# Mutating a minibinder against a DUF1934 protein

The target was the DUF1934 domain-containing protein from *Mycoplasma tauri*.

Target sequence: MKIIFKSLVKQPNVEDTHVNIEVQANCETFVDDKLNEWKIFTFKESENDIAVRFEISTNKLRIYRDNASLIFELGVKNHNSTIDTSSKTFIPITTLLKSIDFEKNKANYELYIQNKESNSEVLISECFVELEIKK

Starting binder: NEIEEIEKKFKEYFKEKGNEELIDDVEAIIEALIKKGISEEKIKKIYEDAKKDGETEEQIIVRFIILLLYQ

In silico complex, binder last:
């Protein structure tokens, strides 16, 4: 199927980044063991053929890219996300899913990096994403 | 080369602050950026522009993480 991948990335002191691209995607649906319905979109994001797996439910979101594993739960700071580098997983990412629309495949979330020494969180970005299905 | 000079500045900063464990993270992050096809010139420009704006190496590593996530 074809989808339009839309994103708006807001970063501190940097101009917003807009993405609006038409990509070929596969979409699967399943019901987990807790009876939650999920949609799973798989597609390639750019010319560099970066594979993306986008999993959405009514209150949870999971985004898997190349070297990032982002795990979200609506209204909850989630600490189980990572950026994997060329060595073992080093960089923990904290996520906050602010809103999600399962029917329209839309989400708004924030990403933070932890500073282990100060035990504080630094905002990386706020992101708005949408996967619009085309015919 | 220019990337080694930048990495040296990160290492000096984190060693001075007592955060030597972050040195390996910086090297891994920069290696990952290069593997994704981000040029050494772009990495150098980001570092230099941020330093001109008074940012610390801790703040700049966040900028590199953003590139990994969105490139």
């Amino acid at each position: 199927m074809k989808i339009i991948f839309k994103s708006l990335v807001k970063q501190p002191n940097v101009e917003d980044t807009h993405v609006n691209i038409e990509v070929q995607a596969n979409c699967e649906t399943f019901v987990d063991d807790k009876l939650n319905e999920w949609k799973i979109f798989t597609f390639k994001e750019s010319e560099n053929d970066i594979a993306v797996r986008f999993e959405i439910s009514t209150n949870k979101l999971r985004i898997y890219r190349d070297n990032a594993s982002l795990i979200f739960e609506l209204g909850v700071k989630n600490h189980n996300s990572t950026i994997d580098t060329s060595s073992k997983t080093f960089i923990p990412i904290t996520t906050l899913l602010k809103s999600i629309d399962f029917e329209k495949n839309k989400a708004n979330y924030e990403l933070y990096i932890q500073n282990k020494e100060s035990n504080s969180e630094v905002l990386i970005s706020e992101c708005f994403v949408e996967l619009e299905i085309k015919k | 080369n220019e990337i080694e000079e930048i990495e040296k500045k990160f290492k000096e900063y984190f060693k001075e602050k007592g955060n030597e464990e972050l040195i390996d993270d910086v090297e891994a992050i920069i290696e990952a950026l290069i593997k994704k096809g981000i040029s050494e010139e772009k990495i150098k420009k980001i570092y230099e522009d941020a330093k001109k704006d008074g940012e610390t190496e801790e703040q700049i590593i966040v900028r590199f993480i953003i590139l990994l996530l969105y490139q």

All structures and effects on binding described here were computed, and none was measured in an experiment.

## Round 1: A28R + L69N

After A28R + L69N, the predicted interface was about as stable as that of the starting design, which remained the running best. In the binder's helix 2, Ala28 had rested on target Thr85, whereas arginine only grazed Thr85 and Ser86. In helix 4, Leu69 had packed against target Ile83 and made a backbone hydrogen bond to Arg65. Asparagine instead lay against Arg65 and hydrogen-bonded to Asn67. The binder also docked differently, so this was more than a local exchange of contacts.

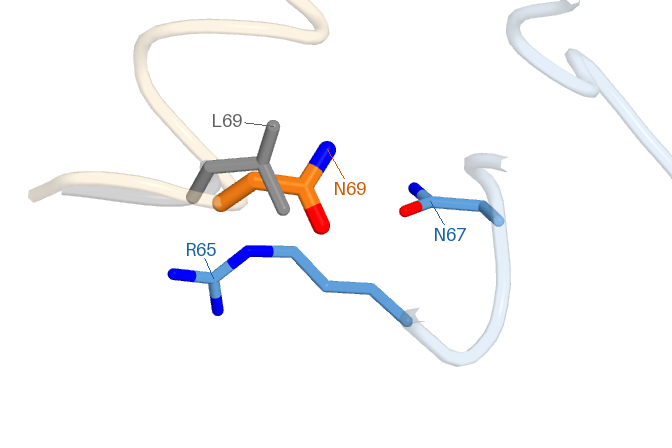
L69N near target Arg65 and Asn67, with the old binder laid onto the new pose, the old side chain gray, the new one orange and target residues blue. Dashes in these pictures mark polar contacts in a single prediction; the text goes by what most predictions agree on, which may be fewer bonds.

## Round 2: A28S + E31N

The thing to know about A28S + E31N is that it left the predicted interaction essentially alone. Binder Ser28 kept the contact with target Thr85, and it also packed against and hydrogen-bonded to Thr89. Position 31 had no lasting contact as either residue. An exposed hydrogen bond replaces bonds to water, which may explain the lack of gain. Neither mutation was kept.

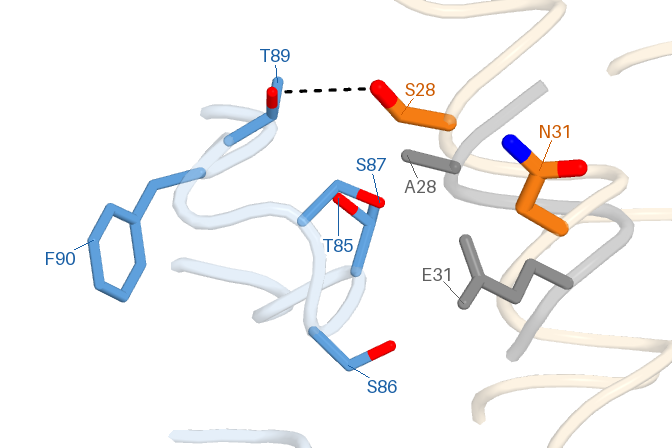
A28S + E31N with target Thr85, Ser86, Ser87, Thr89 and Phe90.

## Round 3: N19H + L68S

If N19H + L68S were made, binding would probably be little changed, so the running best stood. Binder Asn19, in a loop, had brushed target Glu117, and Leu68, in helix 4, had brushed Arg65, Asn67 and Ile83. Neither replacement held a contact, and the pose shifted. The original contacts were apparently too marginal to be missed.

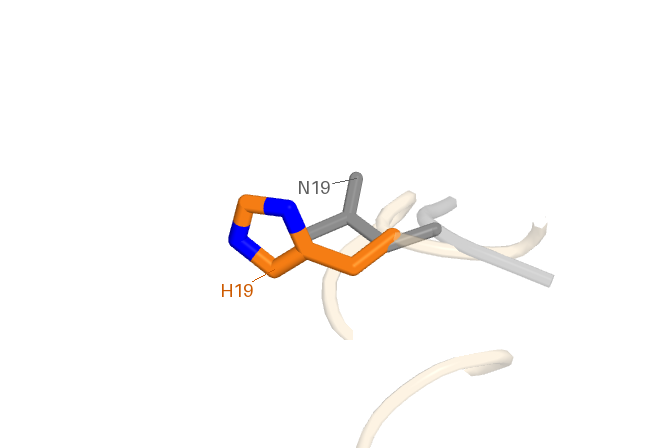
N19H, with the old binder laid onto the new pose and no target residue near enough to draw.

## Round 4: N19A + I29V

With N19A + I29V, the binder likely ranked alongside the running best, and it was set aside. Binder Ala19 skimmed target Glu117 as asparagine had. Shortening Ile29 to valine loosened its contact with Ile91, on a target strand, but binder Asp25 now packed there, perhaps making up the difference.

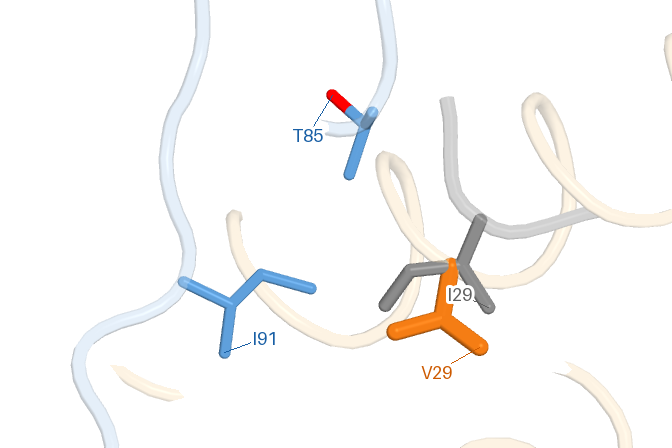
I29V with target Thr85 and Ile91.

## Round 5: D25E + I29V

With D25E + I29V, predicted binding came out weaker than for the running best, and the pair was dropped. No reliable pose emerged, so new contacts could not be read. Binder Asp25 had no stable contact in the running best, but it had met target Ile91 when Val29 was present in round 4. The longer glutamate may have been unable to play that part, although it was never tested alone.

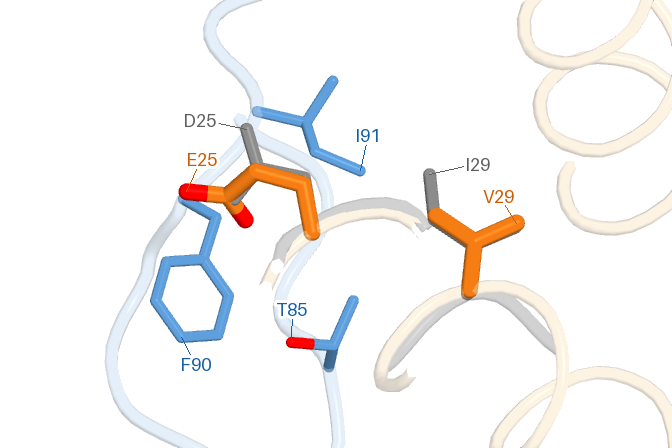
D25E + I29V laid onto the earlier design's pose, with target Thr85, Phe90 and Ile91.

## Round 6: I66H

With I66H, the complex was predicted to form more readily, and this variant became the running best. Binder Ile66, in helix 4, had packed against target Gln11 and Ile124. Histidine kept both contacts and added a hydrogen bond to Gln11, while binder Val62 gained packing on Val122. A ring with polar nitrogens plausibly suited this boundary between a polar loop and a hydrophobic strand surface.

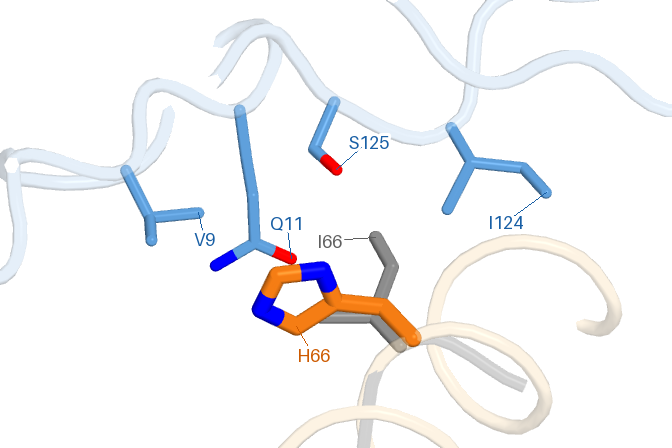
I66H with target Val9, Gln11, Ile124 and Ser125.

## Round 7: K36T

The modelled interface after K36T was less stable, so lysine stayed. From helix 2, binder Lys36 had formed a salt bridge with target Asp66, despite lying near the like-charged Arg65. Short, neutral threonine made no lasting contact, and binder Ala28 also lost its packing on Thr89. The salt bridge seems to have been worth more than the nearby repulsion cost.

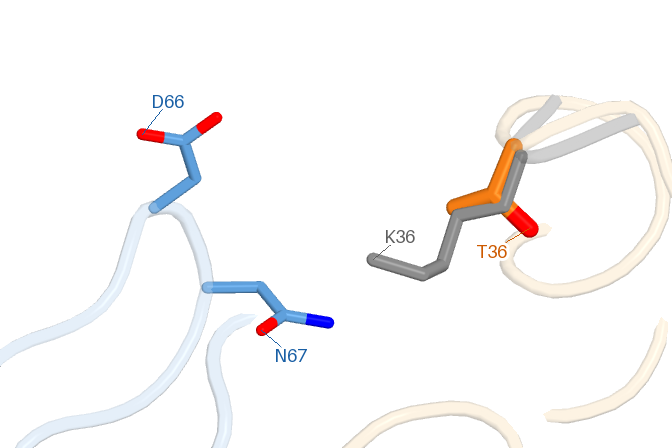
K36T with target Asp66 and Asn67.

## Round 8: A28E + V62Y

The thing to know about A28E + V62Y is that it greatly weakened the predicted interaction. The variant had no dependable pose and was discarded. Binder Ala28 had lain against target Thr89, and Val62, in helix 4, against the strand residues Ile113, Val122 and Ile124. Tyrosine may have been too bulky for that hydrophobic patch, but the new charge at position 28 could also have contributed.

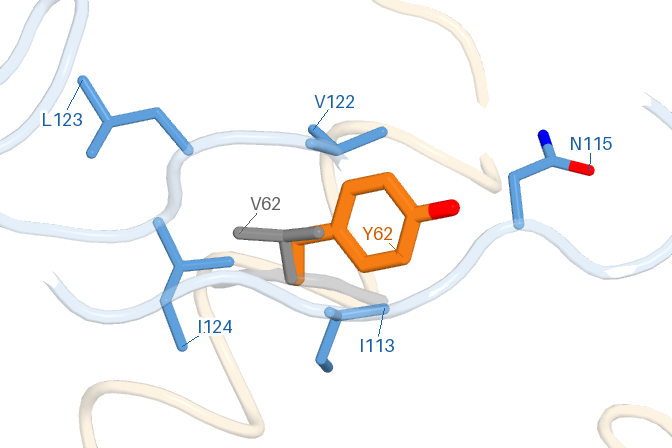
V62Y with target Ile113, Asn115, Val122, Leu123 and Ile124.

## Round 9: I29R + V62L

If I29R + V62L were made, binding would probably be severely compromised, so neither was kept. Again the binder found no convincing pose. Arginine put a charge where binder Ile29 had covered the nonpolar target Ile91, and leucine enlarged the side chain facing Ile113, Val122 and Ile124. Either could have disrupted docking.

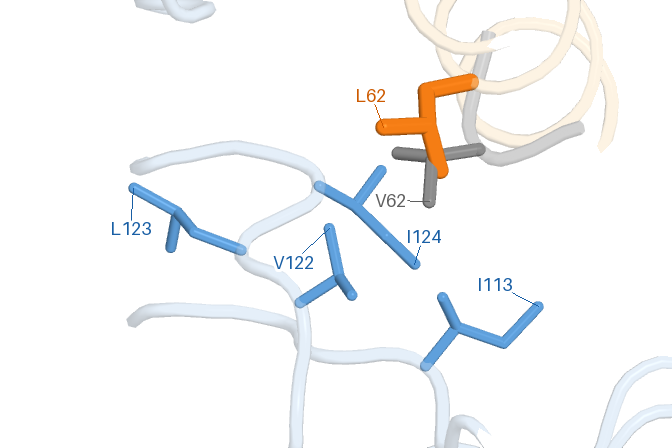
V62L with target Ile113, Val122, Leu123 and Ile124.

## Round 10: V62A + Q71Y

With V62A + Q71Y, the binder likely ranked far above the running best, and it took that place. Binder Ala62 retained only Ile124 from valine's target contacts. At the binder's C-terminus, Gln71 had grazed target Ile50 and Arg65, and tyrosine merely grazed Arg65. The contacts did not explain so large a gain. One possibility is that a smaller residue at position 62 let helix 4 sit more comfortably on the strands.

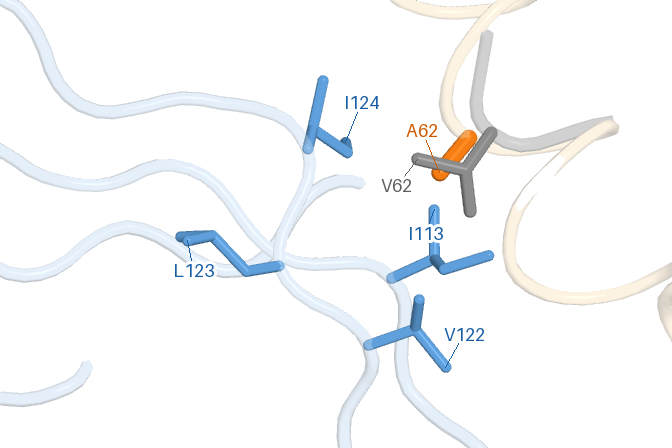
V62A with target Ile113, Val122, Leu123 and Ile124.

## Round 11: Y71N

With Y71N, predicted binding came out about equal to the running best, and tyrosine was retained. The binder's last residue traded a glancing contact with target Arg65 for one with Ile50, and binder Lys36 was no longer close to Arg65. Since the aromatic ring proved dispensable, V62A was the likelier source of the gain in round 10.

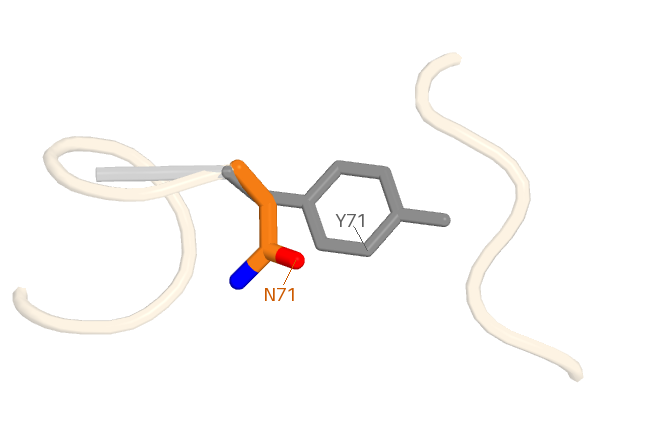
Y71N, with no target residue near enough to draw.

## Round 12: T56N + I61Y

With T56N + I61Y, the complex was expected to form about as readily as before, and the pair was not adopted. Binder loop position 56 had no steady contact as either residue. In helix 4, Tyr61 packed against target Ile113, which isoleucine had only skimmed, but binder Leu69 lost its packing on target Leu70. The gain and loss may have cancelled.

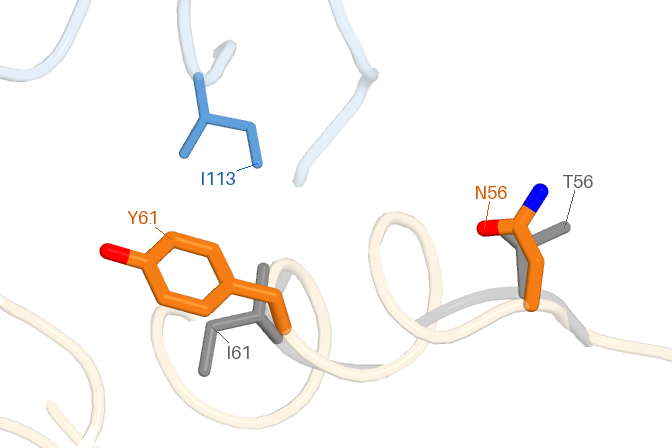
T56N + I61Y with target Ile113.

## Round 13: H66F

After H66F, the interface was plausibly as stable as before in the model, so histidine stayed. Binder Phe66 gave up the hydrogen bond to target Gln11 but packed against Val9, Gln11, Ile124 and Ser125. Binder Arg63 gained a hydrogen bond to the backbone of target Pro12. Meanwhile, binder Glu21 lost its salt bridge to Lys116, Glu58 its hydrogen bond to Asn115, and Leu69 its contact with Leu70. Broader packing could apparently stand in for histidine's polar interaction.

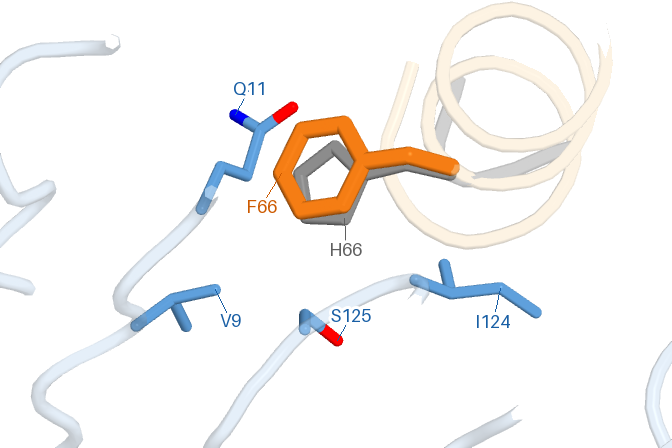
H66F with target Val9, Gln11, Ile124 and Ser125.

## Round 14: E21R + E55H

The thing to know about E21R + E55H is that it weakened the predicted interaction, and it was rejected. In helix 2, binder Glu21 had paired with target Lys116, whereas arginine lay against Pro92. In a binder loop, His55 turned a faint contact with target Asn13 into packing and a hydrogen bond. Binder Glu58 lost its bond to Asn115. That bond and the salt bridge had also vanished harmlessly in round 13, so their loss was at best a partial explanation.

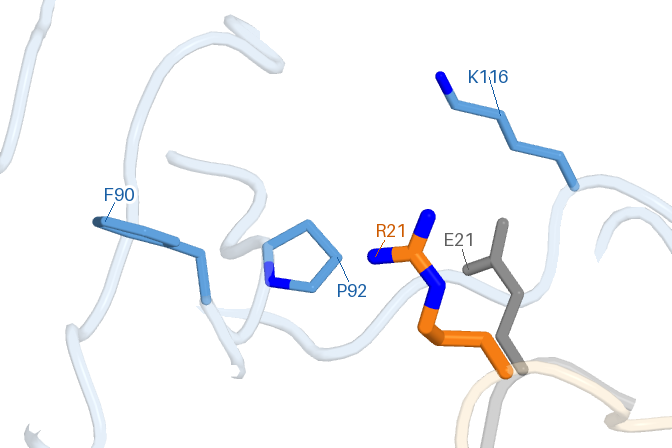
E21R with target Phe90, Pro92 and Lys116.

## Round 15: N19G + Y70F

If N19G + Y70F were made, binding would probably be improved, and this variant became the running best. Binder Asn19 had by now been packing on target Asn115. Glycine, which permits unusual backbone angles, instead made a backbone hydrogen bond to Glu117, and binder Gly18 made one to Asn115. In helix 4, Tyr70 had packed only on target Val9, while phenylalanine also reached Leu111 and Cys127, a nonpolar site that may suit a ring without a hydroxyl.

Binder Leu22 gained packing on Asn115 and Ile61 on Ile113, while the Glu21 salt bridge to Lys116 and the Leu69 contact with Leu70 disappeared. Either mutation, or both, could have supplied the benefit.

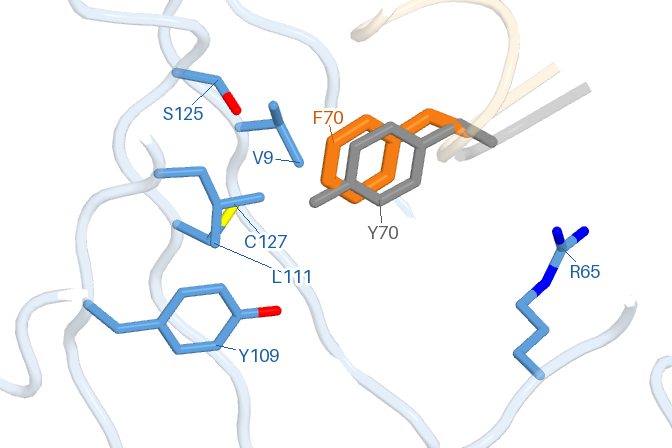
Y70F with target Val9, Arg65, Tyr109, Leu111, Ser125 and Cys127.

## Round 16: A62F

With A62F, the binder likely ranked far below the running best, so alanine stayed. Binder Ala62 had fitted against target Ile124, but phenylalanine yielded no trustworthy pose. This single mutation supported the inference from rounds 8 to 10 that the site had little room, even for a hydrophobic side chain.

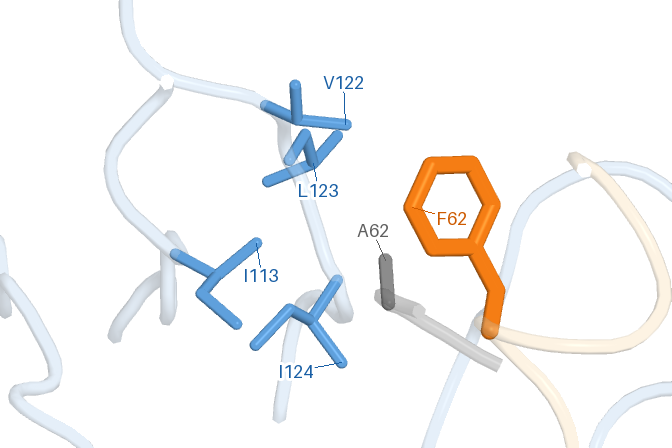
A62F with target Ile113, Val122, Leu123 and Ile124.

## Round 17: R63N + Y71N

With R63N + Y71N, computed binding came out level with the running best, which was retained. In helix 4, binder Arg63 had skimmed the target loop from Gln11 to Val14, and asparagine hydrogen-bonded to Gln11. Position 71 lost its light touch on Arg65. Binder His66 gained a hydrogen bond to Ser125, and packing on Ile113 passed from Ile65 to Ala62. Binder Glu21 approached the like-charged Glu117, while Lys36 no longer sat near Arg65. These small changes seem to have balanced.

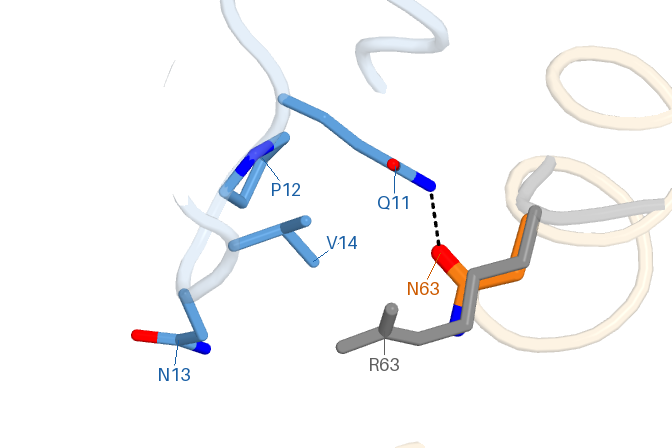
R63N with target Gln11, Pro12, Asn13 and Val14.

## Round 18: I61L + F70L

With I61L + F70L, the complex was predicted to form less readily, and the pair was dropped. Binder Leu61 packed on target Ile113 just as isoleucine had. Binder Leu70, however, lost phenylalanine's contacts with Val9, Leu111 and Cys127 and only grazed Arg65, which was also no longer close to binder Lys36. Removal of the ring was the likelier cause, though it was not isolated.

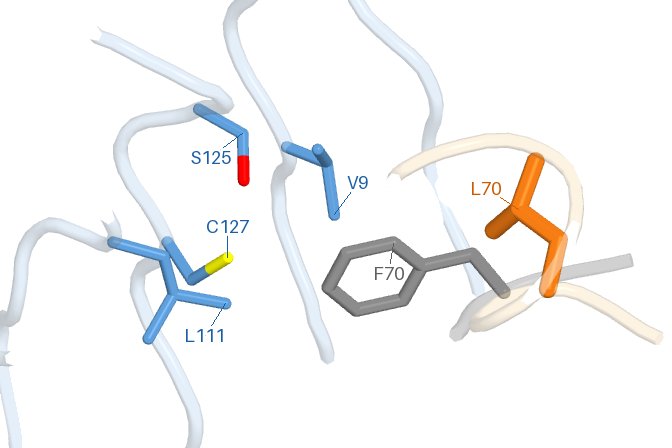
F70L with target Val9, Leu111, Ser125 and Cys127.

## The best design and what the target wanted

The best design overall came from round 15 and carried N19G + V62A + I66H + Y70F + Q71Y. Its interface was modelled with confidence, and its predicted binding was far better than that of the starting design.

Final binder: NEIEEIEKKFKEYFKEKGGEELIDDVEAIIEALIKKGISEEKIKKIYEDAKKDGETEEQIIARFIHLLLFY

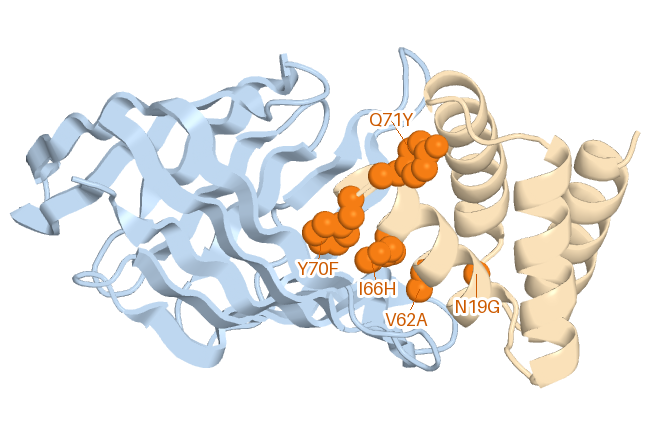
The whole final complex, with the target pale blue, the binder pale orange and side chains that differ from the start as orange spheres.

The predictions favored a close hydrophobic fit between binder helix 4 and the target's strands. Position 62 did best with a small side chain, alanine, against target Ile124, with binder Ile61 and Ile65 covering Ile113 and Leu69 resting on Ile83. Position 66 suited a ring, histidine or phenylalanine, beside target Gln11. Position 70 appeared to want phenylalanine against Val9, Leu111 and Cys127.

In helix 2, the models favored Lys36 for its salt bridge to target Asp66. The best design also kept nonpolar Ile29 on Ile91 and small Ala28 against Thr85 and Thr89. Binder Gly18 and Gly19 offered backbone hydrogen bonds to the target's Asn115 and Glu117, while position 71 seemed to matter little.

The clearest things to avoid were bulk at position 62 and loss of Lys36. Leucine at 70, glutamate at 25 or 28, arginine at 21 or 29 and histidine at 55 were suspect, though each was seen only alongside another mutation. Extra hydrogen bonds at the rim did not reliably improve predicted binding.